# Predicted Effects of Mutations in a Minibinder against 4-Diphosphocytidyl-2-C-methyl-D-erythritol Kinase

The target is 4-diphosphocytidyl-2-C-methyl-D-erythritol kinase from Bacteroidota.

Target sequence: MITYPIAKINIGLQVTSKRPDGFHNIETVFYPVPIQDALDVVASTSFQINISGIDLKEDSGNNLVVKAYELLKHDFELPPVKIHLHKNIPVGAGLGGGSSDAASMLLLLNDYFELGISEDQLLTYALQLGSDCPFFIRQQPAFARGRGELLEEIPLSLKGYHLVVVKPPVHISTAEAYKDVVPGESRISLKALVRFPVSKWQGNIQNKFEPTVFALHPEVREIKQTLYKLGAAFALMSGSGSAVYGLFRSEKKSISAYFPADYQVFFQKL

Starting binder sequence: DLYDELERRFSKDEENARFFRKNRPSYKKFLETFERMHSDGDGRRVSEREKQQLFEFFKRVLESNRRSR

Co-folded model of the target and the binder:
Amino acid sequence: MITYPIAKINIGLQVTSKRPDGFHNIETVFYPVPIQDALDVVASTSFQINISGIDLKEDSGNNLVVKAYELLKHDFELPPVKIHLHKNIPVGAGLGGGSSDAASMLLLLNDYFELGISEDQLLTYALQLGSDCPFFIRQQPAFARGRGELLEEIPLSLKGYHLVVVKPPVHISTAEAYKDVVPGESRISLKALVRFPVSKWQGNIQNKFEPTVFALHPEVREIKQTLYKLGAAFALMSGSGSAVYGLFRSEKKSISAYFPADYQVFFQKL
Amino acid sequence: DLYDELERRFSKDEENARFFRKNRPSYKKFLETFERMHSDGDGRRVSEREKQQLFEFFKRVLESNRRSR
Repeated sequence: MITYPIAKINIGLQVTSKRPDGFHNIETVFYPVPIQDALDVVASTSFQINISGIDLKEDSGNNLVVKAYELLKHDFELPPVKIHLHKNIPVGAGLGGGSSDAASMLLLLNDYFELGISEDQLLTYALQLGSDCPFFIRQQPAFARGRGELLEEIPLSLKGYHLVVVKPPVHISTAEAYKDVVPGESRISLKALVRFPVSKWQGNIQNKFEPTVFALHPEVREIKQTLYKLGAAFALMSGSGSAVYGLFRSEKKSISAYFPADYQVFFQKL
Repeated sequence: DLYDELERRFSKDEENARFFRKNRPSYKKFLETFERMHSDGDGRRVSEREKQQLFEFFKRVLESNRRSR
């Protein structure tokens, strides 16, 4: 059985407080985007995983897809499987590819082996794999709180916009992005702000990781500036970066020519 | 093979033909791995449903690369 895990973007990100457990409370809006991996699984006599595609690491045994399999194998005594994961979503880019692969593995195994796991139980399993994984179970635009796991679906639609995503060859860890963040309350919640037209989002919808990331990696700021110069209605870094996206009202031809050749550029009509 | 079938379906457009030439090593290997995994066991070939899903996936990738280049 084959499925196609999607990416997400963050439409704003606020760091509201530091938690007693050492994590941070955030507010963000998750929006699904059709940049996809491919995940293929068959029952077999022996376990095997093959990972192909972009920016592969040799640490395939620690992939969240394997953890998702082990989690359900424990509860349902699943047979061995062969797994092929083809990576196209840029790794560690703030696009949620790994979390989507894990959530998609839960959904795939539930369907393939006819396990009858309810959506609420799938959300519980997804949370054990990561705080961003629950979003990828339903894949609907959502306002998120807590560590990103407290989801409220919202009627936001970006249908008709042309999405551009630019990933520079810059690696930013989540820990690095948080290092100099000052938690603070927003005067207006992101849930309220996204109800305004996209033309009102610039200057009002912000990502609190941008100041730290832009200071360390000015090329990430330059991507955002270039997207606005090219006529983006809105542009923002996704998650902790380093991917930056722009929303355009119409197709923007030759956009890759404005970025260095070693940048990854994705274009999707929403 | 499945790669050649998908290439024939899409390569009437020159930009699509250029995509297949440029990305052949990666996507050919993906499709060869897919066919190998599904040929184990009872020897059934790729279903028409699976071909349709692969077609929609490649269509999205091709549309993205046409517009971003």

All structures and binding effects described here are computed predictions, and none has been measured in the laboratory.

## S68A

Ser68 lies near the end of the binder's third helix. In the baseline, which is the starting design, its backbone hydrogen-bonds to Ser256 of the target. The mutation S68A trims the side chain to a methyl group.

The mutant is predicted to bind about as tightly as the baseline, which stays unchanged. Ala68 makes only slight contact with target Ser256, and the backbone hydrogen bond no longer appears. The serine hydroxyl probably contributes little here, since the original bond comes from the backbone.

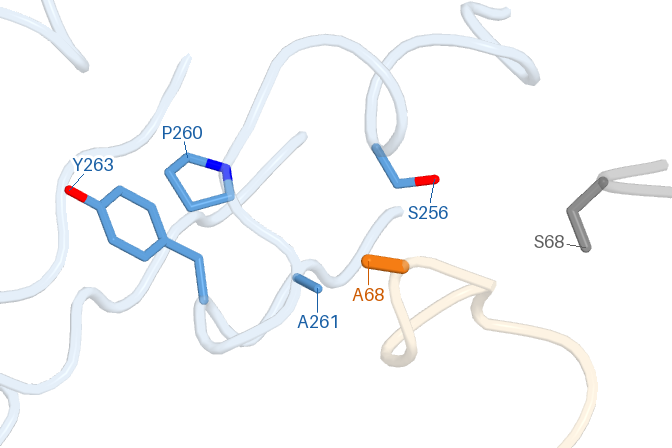
S68A with the old side chain in gray, the new one in orange and target residues Ser256, Pro260, Ala261 and Tyr263 in blue, the old binder being laid onto the new pose. The close-ups each come from a single predicted structure, whose polar contacts are dashed; only those that persist from model to model count as bonds in the text.

## V61I

Val61 is also in the third helix of the binder and has no steady contact with the target. V61I keeps the side chain hydrophobic and makes it slightly larger.

This mutant is predicted to bind more tightly than the baseline. Ile61 now packs against target Asn88, probably because the longer side chain reaches a residue that valine does not. V61I is carried forward, and the design containing it becomes the baseline.

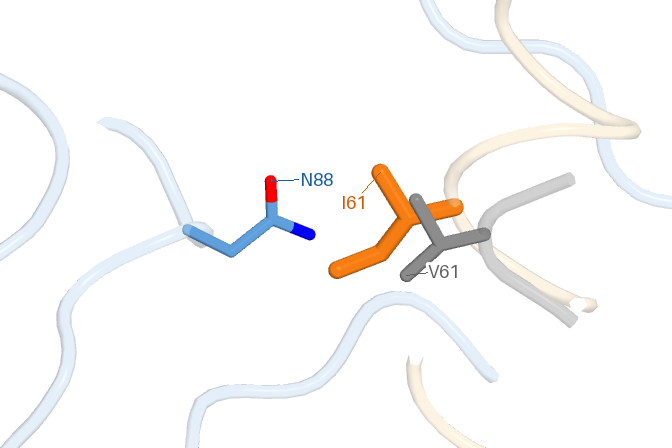
V61I beside target residue Asn88.

## T33F

Binder residue Thr33, in the second helix, packs against His84 of the target. T33F replaces a small polar side chain with a large aromatic one.

Predicted binding is far weaker, and the baseline keeps Thr33. Yet the contacts look richer: Phe33 packs on target Asn50 and His84, while binder Arg67 gains a salt bridge with target Glu251 and a backbone-to-backbone hydrogen bond with target Ser254. The listed contacts therefore do not explain the loss. One possibility is that the bulky ring is poorly accommodated by its surroundings in this version of the binder.

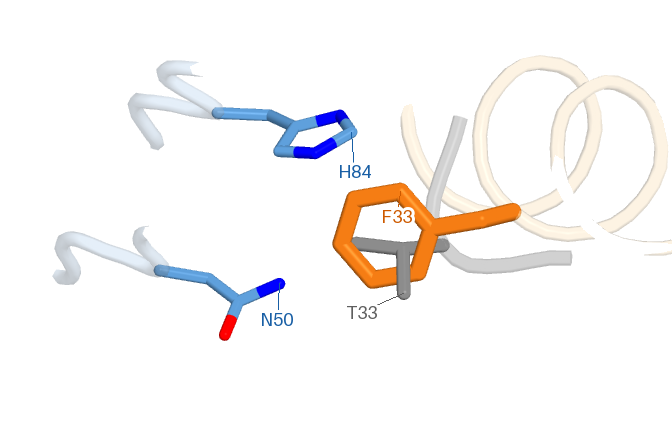
T33F with target residues Asn50 and His84.

## F30E, F34L, R67L and R69L

This mutant combines two mutations in the second helix with two near the binder's C-terminus. In the baseline, Phe30 packs on target Ala38, His84 and His86, and Phe34 packs on target Ile2 and Asp40. Arg67 has no steady contact, while the backbone of Arg69 hydrogen-bonds to target Ser254. F30E introduces a negative charge, F34L removes an aromatic ring, and R67L and R69L each remove a positive charge.

The combination is predicted to bind far more weakly, so none of it is kept. The model does not settle on a dependable placement for the binder, and no replacement contacts can be read. Exchanging the aromatic Phe30 for a charged side chain is a likely contributor, but the four effects cannot be separated.

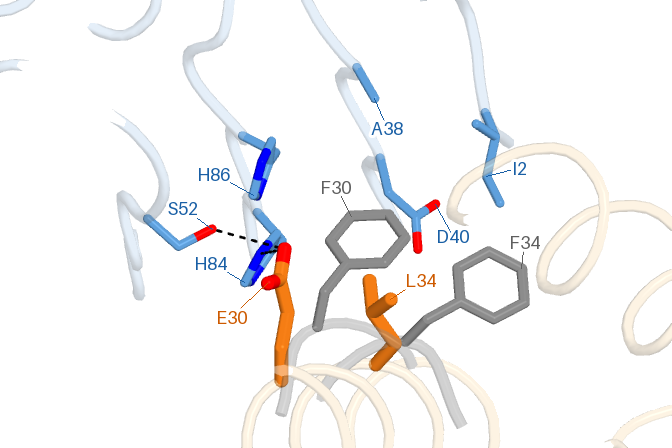
F30E and F34L with target residues Ile2, Ala38, Asp40, Ser52, His84 and His86.

## H38L

His38 sits in the loop after the second helix. It hydrogen-bonds to Asp40 of the target and packs on both Asp40 and Val42. H38L substitutes a purely hydrophobic side chain.

With this single change, the mutant is predicted to bind far more weakly, and His38 stays in the baseline. The predicted pose is too uncertain to show what Leu38 touches. The likely reason for the drop is that leucine cannot replace the hydrogen bond to the acidic Asp40.

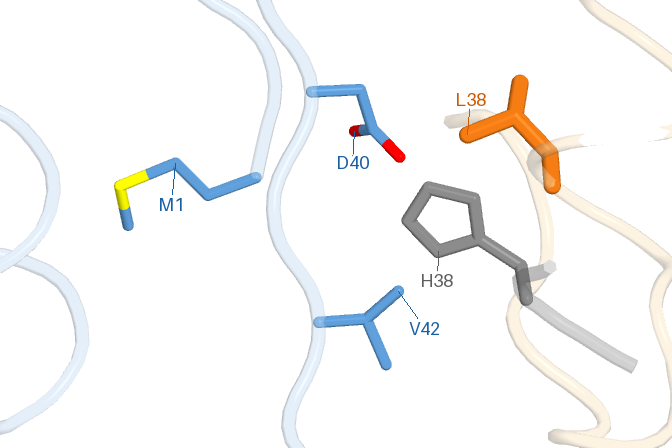
H38L with target residues Met1, Asp40 and Val42.

## Q53W

Gln53, in the third helix of the binder, packs on target Tyr4. Q53W exchanges its flexible polar side chain for a large indole.

The model predicts far weaker binding, and the baseline is unchanged. Trp53 packs on target Ile2, and its backbone hydrogen-bonds to target Tyr4. Neither contact accounts for so large a loss; the bulk of tryptophan may fit poorly at this position, but that remains a guess.

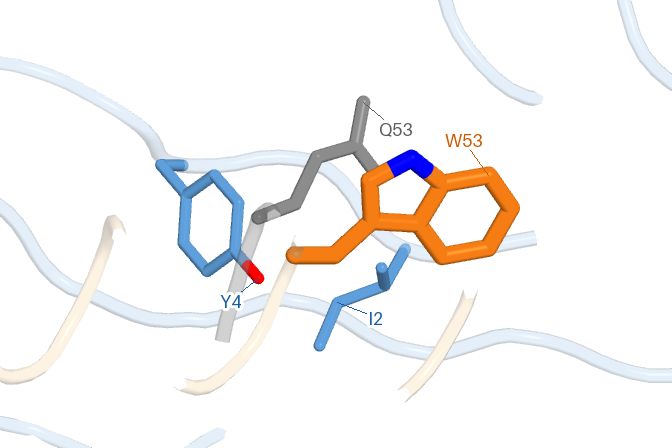
Q53W with target residues Ile2 and Tyr4.

## S68Y

In the current baseline, binder residue Ser68 has no steady contact with the target. S68Y places a large aromatic side chain there.

The mutant is predicted to bind more weakly and is not adopted. Tyr68 makes only marginal contact with target Ser256, and binder Ile61 loses its packing on target Asn88. Tyrosine's size may disturb the fit of the third helix without earning a firm contact in return.

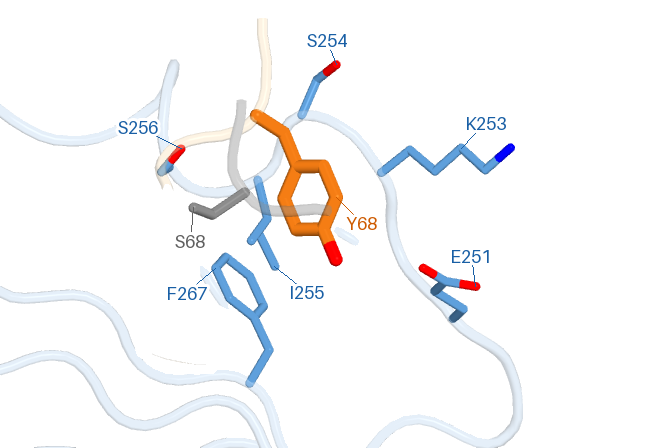
S68Y with target residues Glu251, Lys253, Ser254, Ile255, Ser256 and Phe267, the old binder being laid onto the new pose.

## T33L, H38L, R60Q and S68V

Four binder positions change together here. Thr33 packs on target His84. His38 hydrogen-bonds to target Asp40 and packs on Asp40 and Val42. Arg60, in the third helix, hydrogen-bonds to target Gln36 and packs on Gln268, while Ser68 has no steady contact. T33L, H38L and S68V make their positions more hydrophobic, and R60Q removes a positive charge.

Predicted binding is far weaker than for the baseline, which is retained. Leu33 still packs on target His84, but Leu38 has no steady contact. Gln60 hydrogen-bonds to the backbones of target Pro34 and Gln36, hydrogen-bonds to Asn88 and packs on Ile35. The backbone of Val68 bonds to target Ser256, and binder Met37 gains packing on target Val41. H38L alone gives a similarly large predicted loss, so it probably accounts for much of this one; the other three mutations remain unresolved.

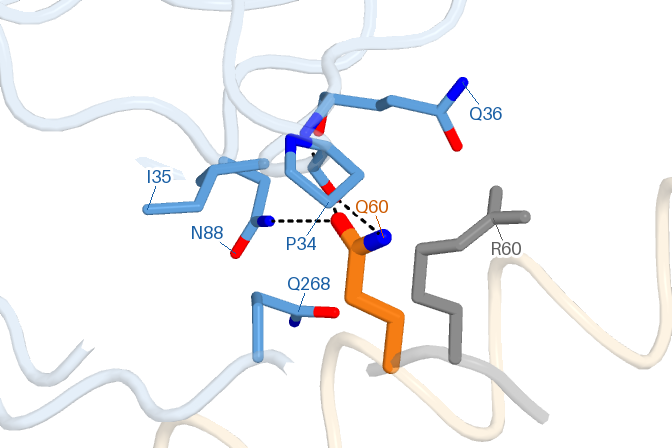
R60Q with target residues Pro34, Ile35, Gln36, Asn88 and Gln268.

## S64I

The side chain of binder Ser64, in the third helix, hydrogen-bonds to the backbone of target Phe267. S64I replaces it with a larger, nonpolar side chain.

The mutant is predicted to bind more weakly, and Ser64 remains in the baseline. Ile64 packs on target Phe266, and the backbones of binder Leu54 and Arg67 gain hydrogen bonds to target Tyr4 and Ser256. However, binder Ile61 no longer packs on target Asn88. Isoleucine's side chain cannot hydrogen-bond, which probably contributes to the loss.

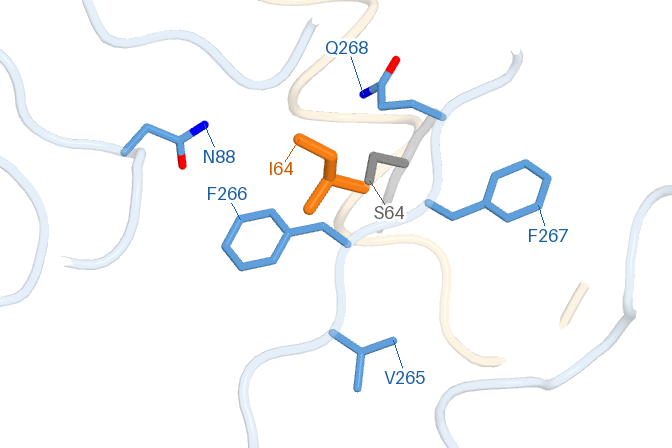
S64I with target residues Asn88, Val265, Phe266, Phe267 and Gln268.

## F30V, D40E, R60F and R67Q

In the baseline, binder Phe30 packs on target Ala38, His84 and His86. Asp40, in the loop after the second helix, lies only loosely against target Lys82. Arg60 hydrogen-bonds to target Gln36 and packs on Gln268, and Arg67 has no steady contact. F30V shrinks an aromatic side chain, D40E lengthens an acidic one, R60F swaps charge for an aromatic ring, and R67Q removes a charge.

Together, these mutations are predicted to weaken binding, and the baseline stands. Val30 keeps only target His84. Glu40 lies loosely near target Ala43, Ser44 and Thr45, and Phe60 packs on Tyr4, Gln36, Asp37 and Ala38. Gln67 forms a backbone-to-backbone hydrogen bond with target Phe267, while binder Arg69 gains contacts with target Ser256 and Phe259. Binder His38 stops packing on target Asp40. Valine's smaller surface at position 30 may be part of the cause, though no single mutation can be blamed.

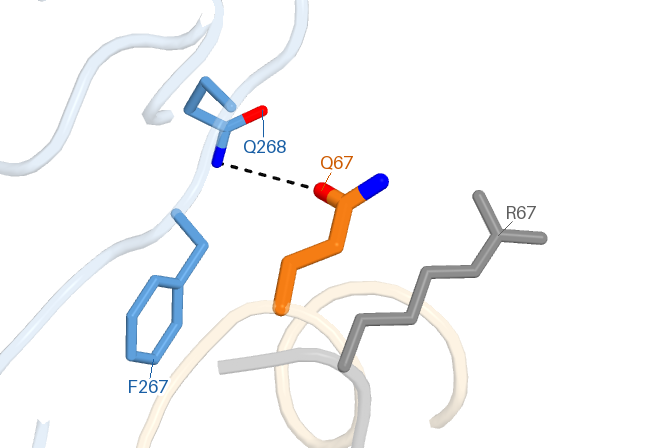
R67Q with target residues Phe267 and Gln268, the old binder being laid onto the new pose.

## S68D

Binder Ser68 again starts without a steady contact. S68D adds a negative charge while keeping the side chain fairly small.

This mutant is predicted to bind more weakly and is set aside. Asp68 hydrogen-bonds to target Ser256, and binder Arg67 gains a salt bridge with target Glu251. These added polar contacts do not explain the weaker prediction.

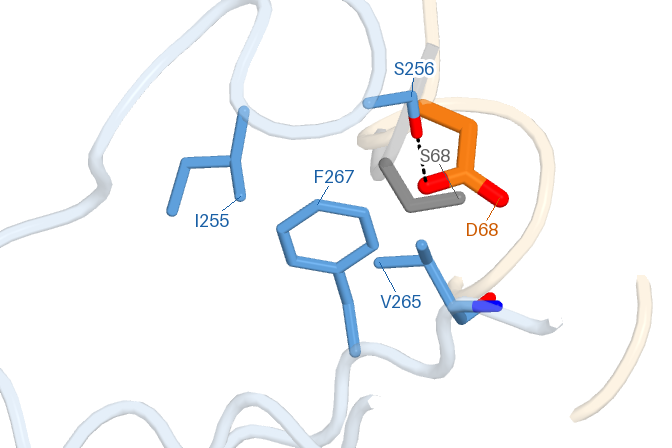
S68D with target residues Ile255, Ser256, Val265 and Phe267.

## T33F, R36E, M37N and S68A

Three of these mutations fall in the second helix and one in the third. Binder Thr33 packs on target His84, and Met37 packs on target Asp40, Val42, Lys82, Ile83 and His84. Arg36 and Ser68 have no steady contacts. T33F adds an aromatic ring, R36E reverses a charge, M37N puts a shorter polar side chain in place of methionine, and S68A removes a hydroxyl.

The combination is predicted to bind far more tightly than the baseline. Phe33 now packs on target Asp40, Lys82, Ile83 and His84, while Asn37 packs on Val42 and hydrogen-bonds to Lys82. Glu36 still has no steady contact. Ala68 packs on target Val265, and its backbone hydrogen-bonds with Ile255 and Ser256.

Elsewhere, binder Ser26 and Lys29 gain hydrogen bonds to the backbones of target Gly53 and Ile51, and Tyr27 packs on His86. Binder Phe34 gives up its packing on target Asp40, and His38 its packing on Val42. Since T33F alone is predicted to be harmful, its partners matter; the smaller Asn37 may leave room for the Phe33 ring. All four mutations are carried forward in the new baseline, but their separate contributions are unknown.

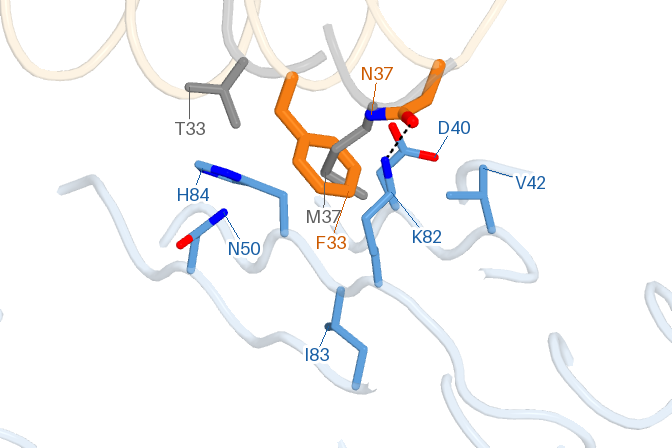
T33F and M37N with target residues Asp40, Val42, Asn50, Lys82, Ile83 and His84.

## F33E, N37S, K59R and S64A

Starting from the new baseline, this mutant changes binder Phe33, with its packing on target Asp40, Lys82, Ile83 and His84, and Asn37, which packs on Val42 and hydrogen-bonds to Lys82. It also alters Lys59, which has no steady contact, and Ser64, whose side chain bonds to the backbone of target Phe267. F33E replaces an aromatic ring with a negative charge, N37S and S64A shorten or simplify polar side chains, and K59R preserves a positive charge.

Predicted binding is weaker, and none of the four is retained. Glu33 packs on target Asn50 and His84, with a backbone hydrogen bond to His84. Ser37 hydrogen-bonds to target His84 instead of Lys82, Arg59 remains without steady contact, and Ala64 only grazes Phe267 and Gln268. Placing Glu33 near the like-charged target Asp40 is a plausible cost, but the mutations are not tested separately.

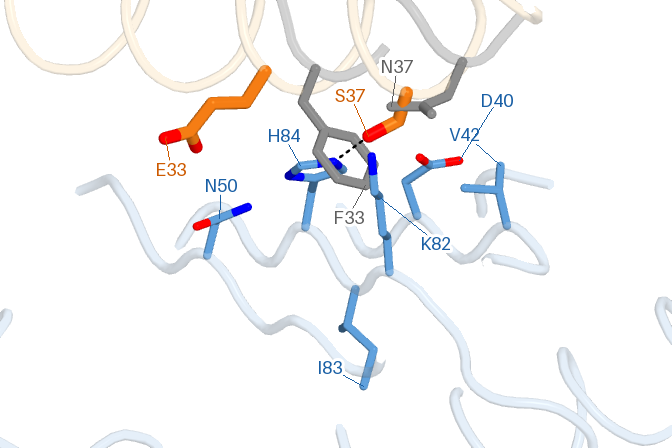
F33E and N37S with target residues Asp40, Val42, Asn50, Lys82, Ile83 and His84.

## F33W, F34G, H38F and A68L

The baseline's Phe33 packs on target Asp40, Lys82, Ile83 and His84, and its Phe34 packs on Ile2. Binder His38 packs on target Met1 and Asp40 and hydrogen-bonds to Asp40. Ala68 packs on target Val265 and makes backbone hydrogen bonds with Ile255 and Ser256. F33W and A68L enlarge their side chains, F34G removes one, and H38F replaces histidine with a nonpolar ring.

The mutant is predicted to bind far more weakly, leaving the baseline as it is. No reliable pose emerges, so the new contacts cannot be described. Losing the Phe34 side chain and the hydrogen-bonding ability of His38 probably hurts, although the share of each mutation is unclear.

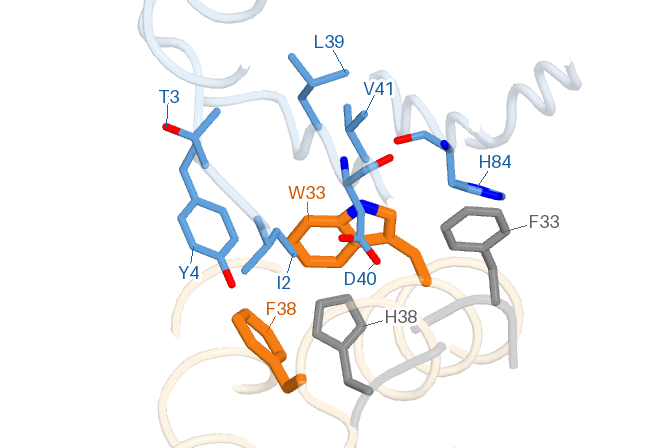
F33W and H38F with target residues Ile2, Thr3, Tyr4, Leu39, Asp40, Val41 and His84, the mutant being laid onto the earlier design's pose.

## F33K, F34V, F57W and R60W

Phe33 and Phe34 of the binder hold the same target contacts as before. In the third helix, Phe57 packs on target Tyr4, Gln36, Asp37, Ala38 and His86, and Arg60 packs on Pro34 and Gln268. F33K exchanges an aromatic ring for a positive charge, F34V reduces hydrophobic size, F57W enlarges an aromatic side chain, and R60W replaces a charge with an indole.

This combination is predicted to bind far more weakly and is not adopted. Lys33 packs only on target Asn50 and His84, and Val34 on Asp40. Trp57 keeps every packing partner and adds a hydrogen bond to the backbone of Gln36, while Trp60 packs on Pro34 and Gln36. Binder Ser26 and Lys29 lose their hydrogen bonds to the backbones of target Gly53 and Ile51. Bringing Lys33 near the positively charged target Lys82 may be unfavorable, but the loss cannot be assigned to one mutation.

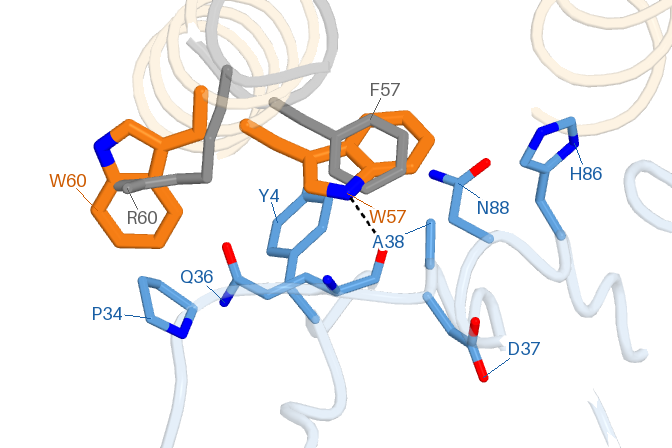
F57W and R60W with target residues Tyr4, Pro34, Gln36, Asp37, Ala38, His86 and Asn88.

## Best predicted design

The best design overall is the baseline carrying T33F, R36E, M37N, V61I and S68A. It is predicted to bind far more tightly than the starting binder.

Final binder sequence: DLYDELERRFSKDEENARFFRKNRPSYKKFLEFFEENHSDGDGRRVSEREKQQLFEFFKRILESNRRAR

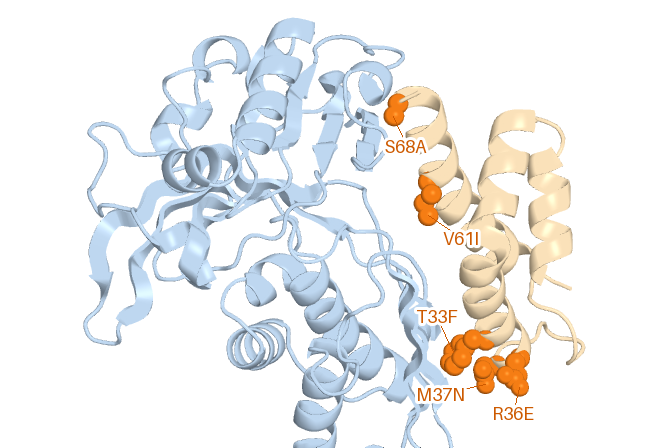
The whole final complex, with the target in pale blue, the binder in pale orange and the side chains that differ from the start shown as orange spheres.

## What this target wants from a binder

The predictions favor an aromatic, largely hydrophobic face on the second helix. Phe30 meets target Ala38, His84 and His86, and Phe34 meets Ile2; mutants that replace either are predicted to be weaker, always alongside other changes. Phe33 is favored only in the company of Asn37, Glu36 and Ala68. By itself, in the earlier baseline, it is predicted to be harmful, and later combinations containing Glu, Trp or Lys at position 33 also do worse.

His38 is the clearest polar requirement. It pairs with target Asp40, and leucine alone in its place brings a large predicted loss. On the third helix, Ile61 suits the contact with target Asn88, and Ser64 suits the exposed backbone of Phe267 better than isoleucine. Phe57 and Arg60 accompany the best prediction, but their replacements are tested only in combinations.

Position 68 favors a small, uncharged residue: serine and alanine are predicted to be equivalent in the starting design, whereas tyrosine and aspartate are each predicted to be worse. Tryptophan at position 53 is also best avoided. More broadly, added contacts do not guarantee a better prediction, so a mutation is best judged together with its neighbors.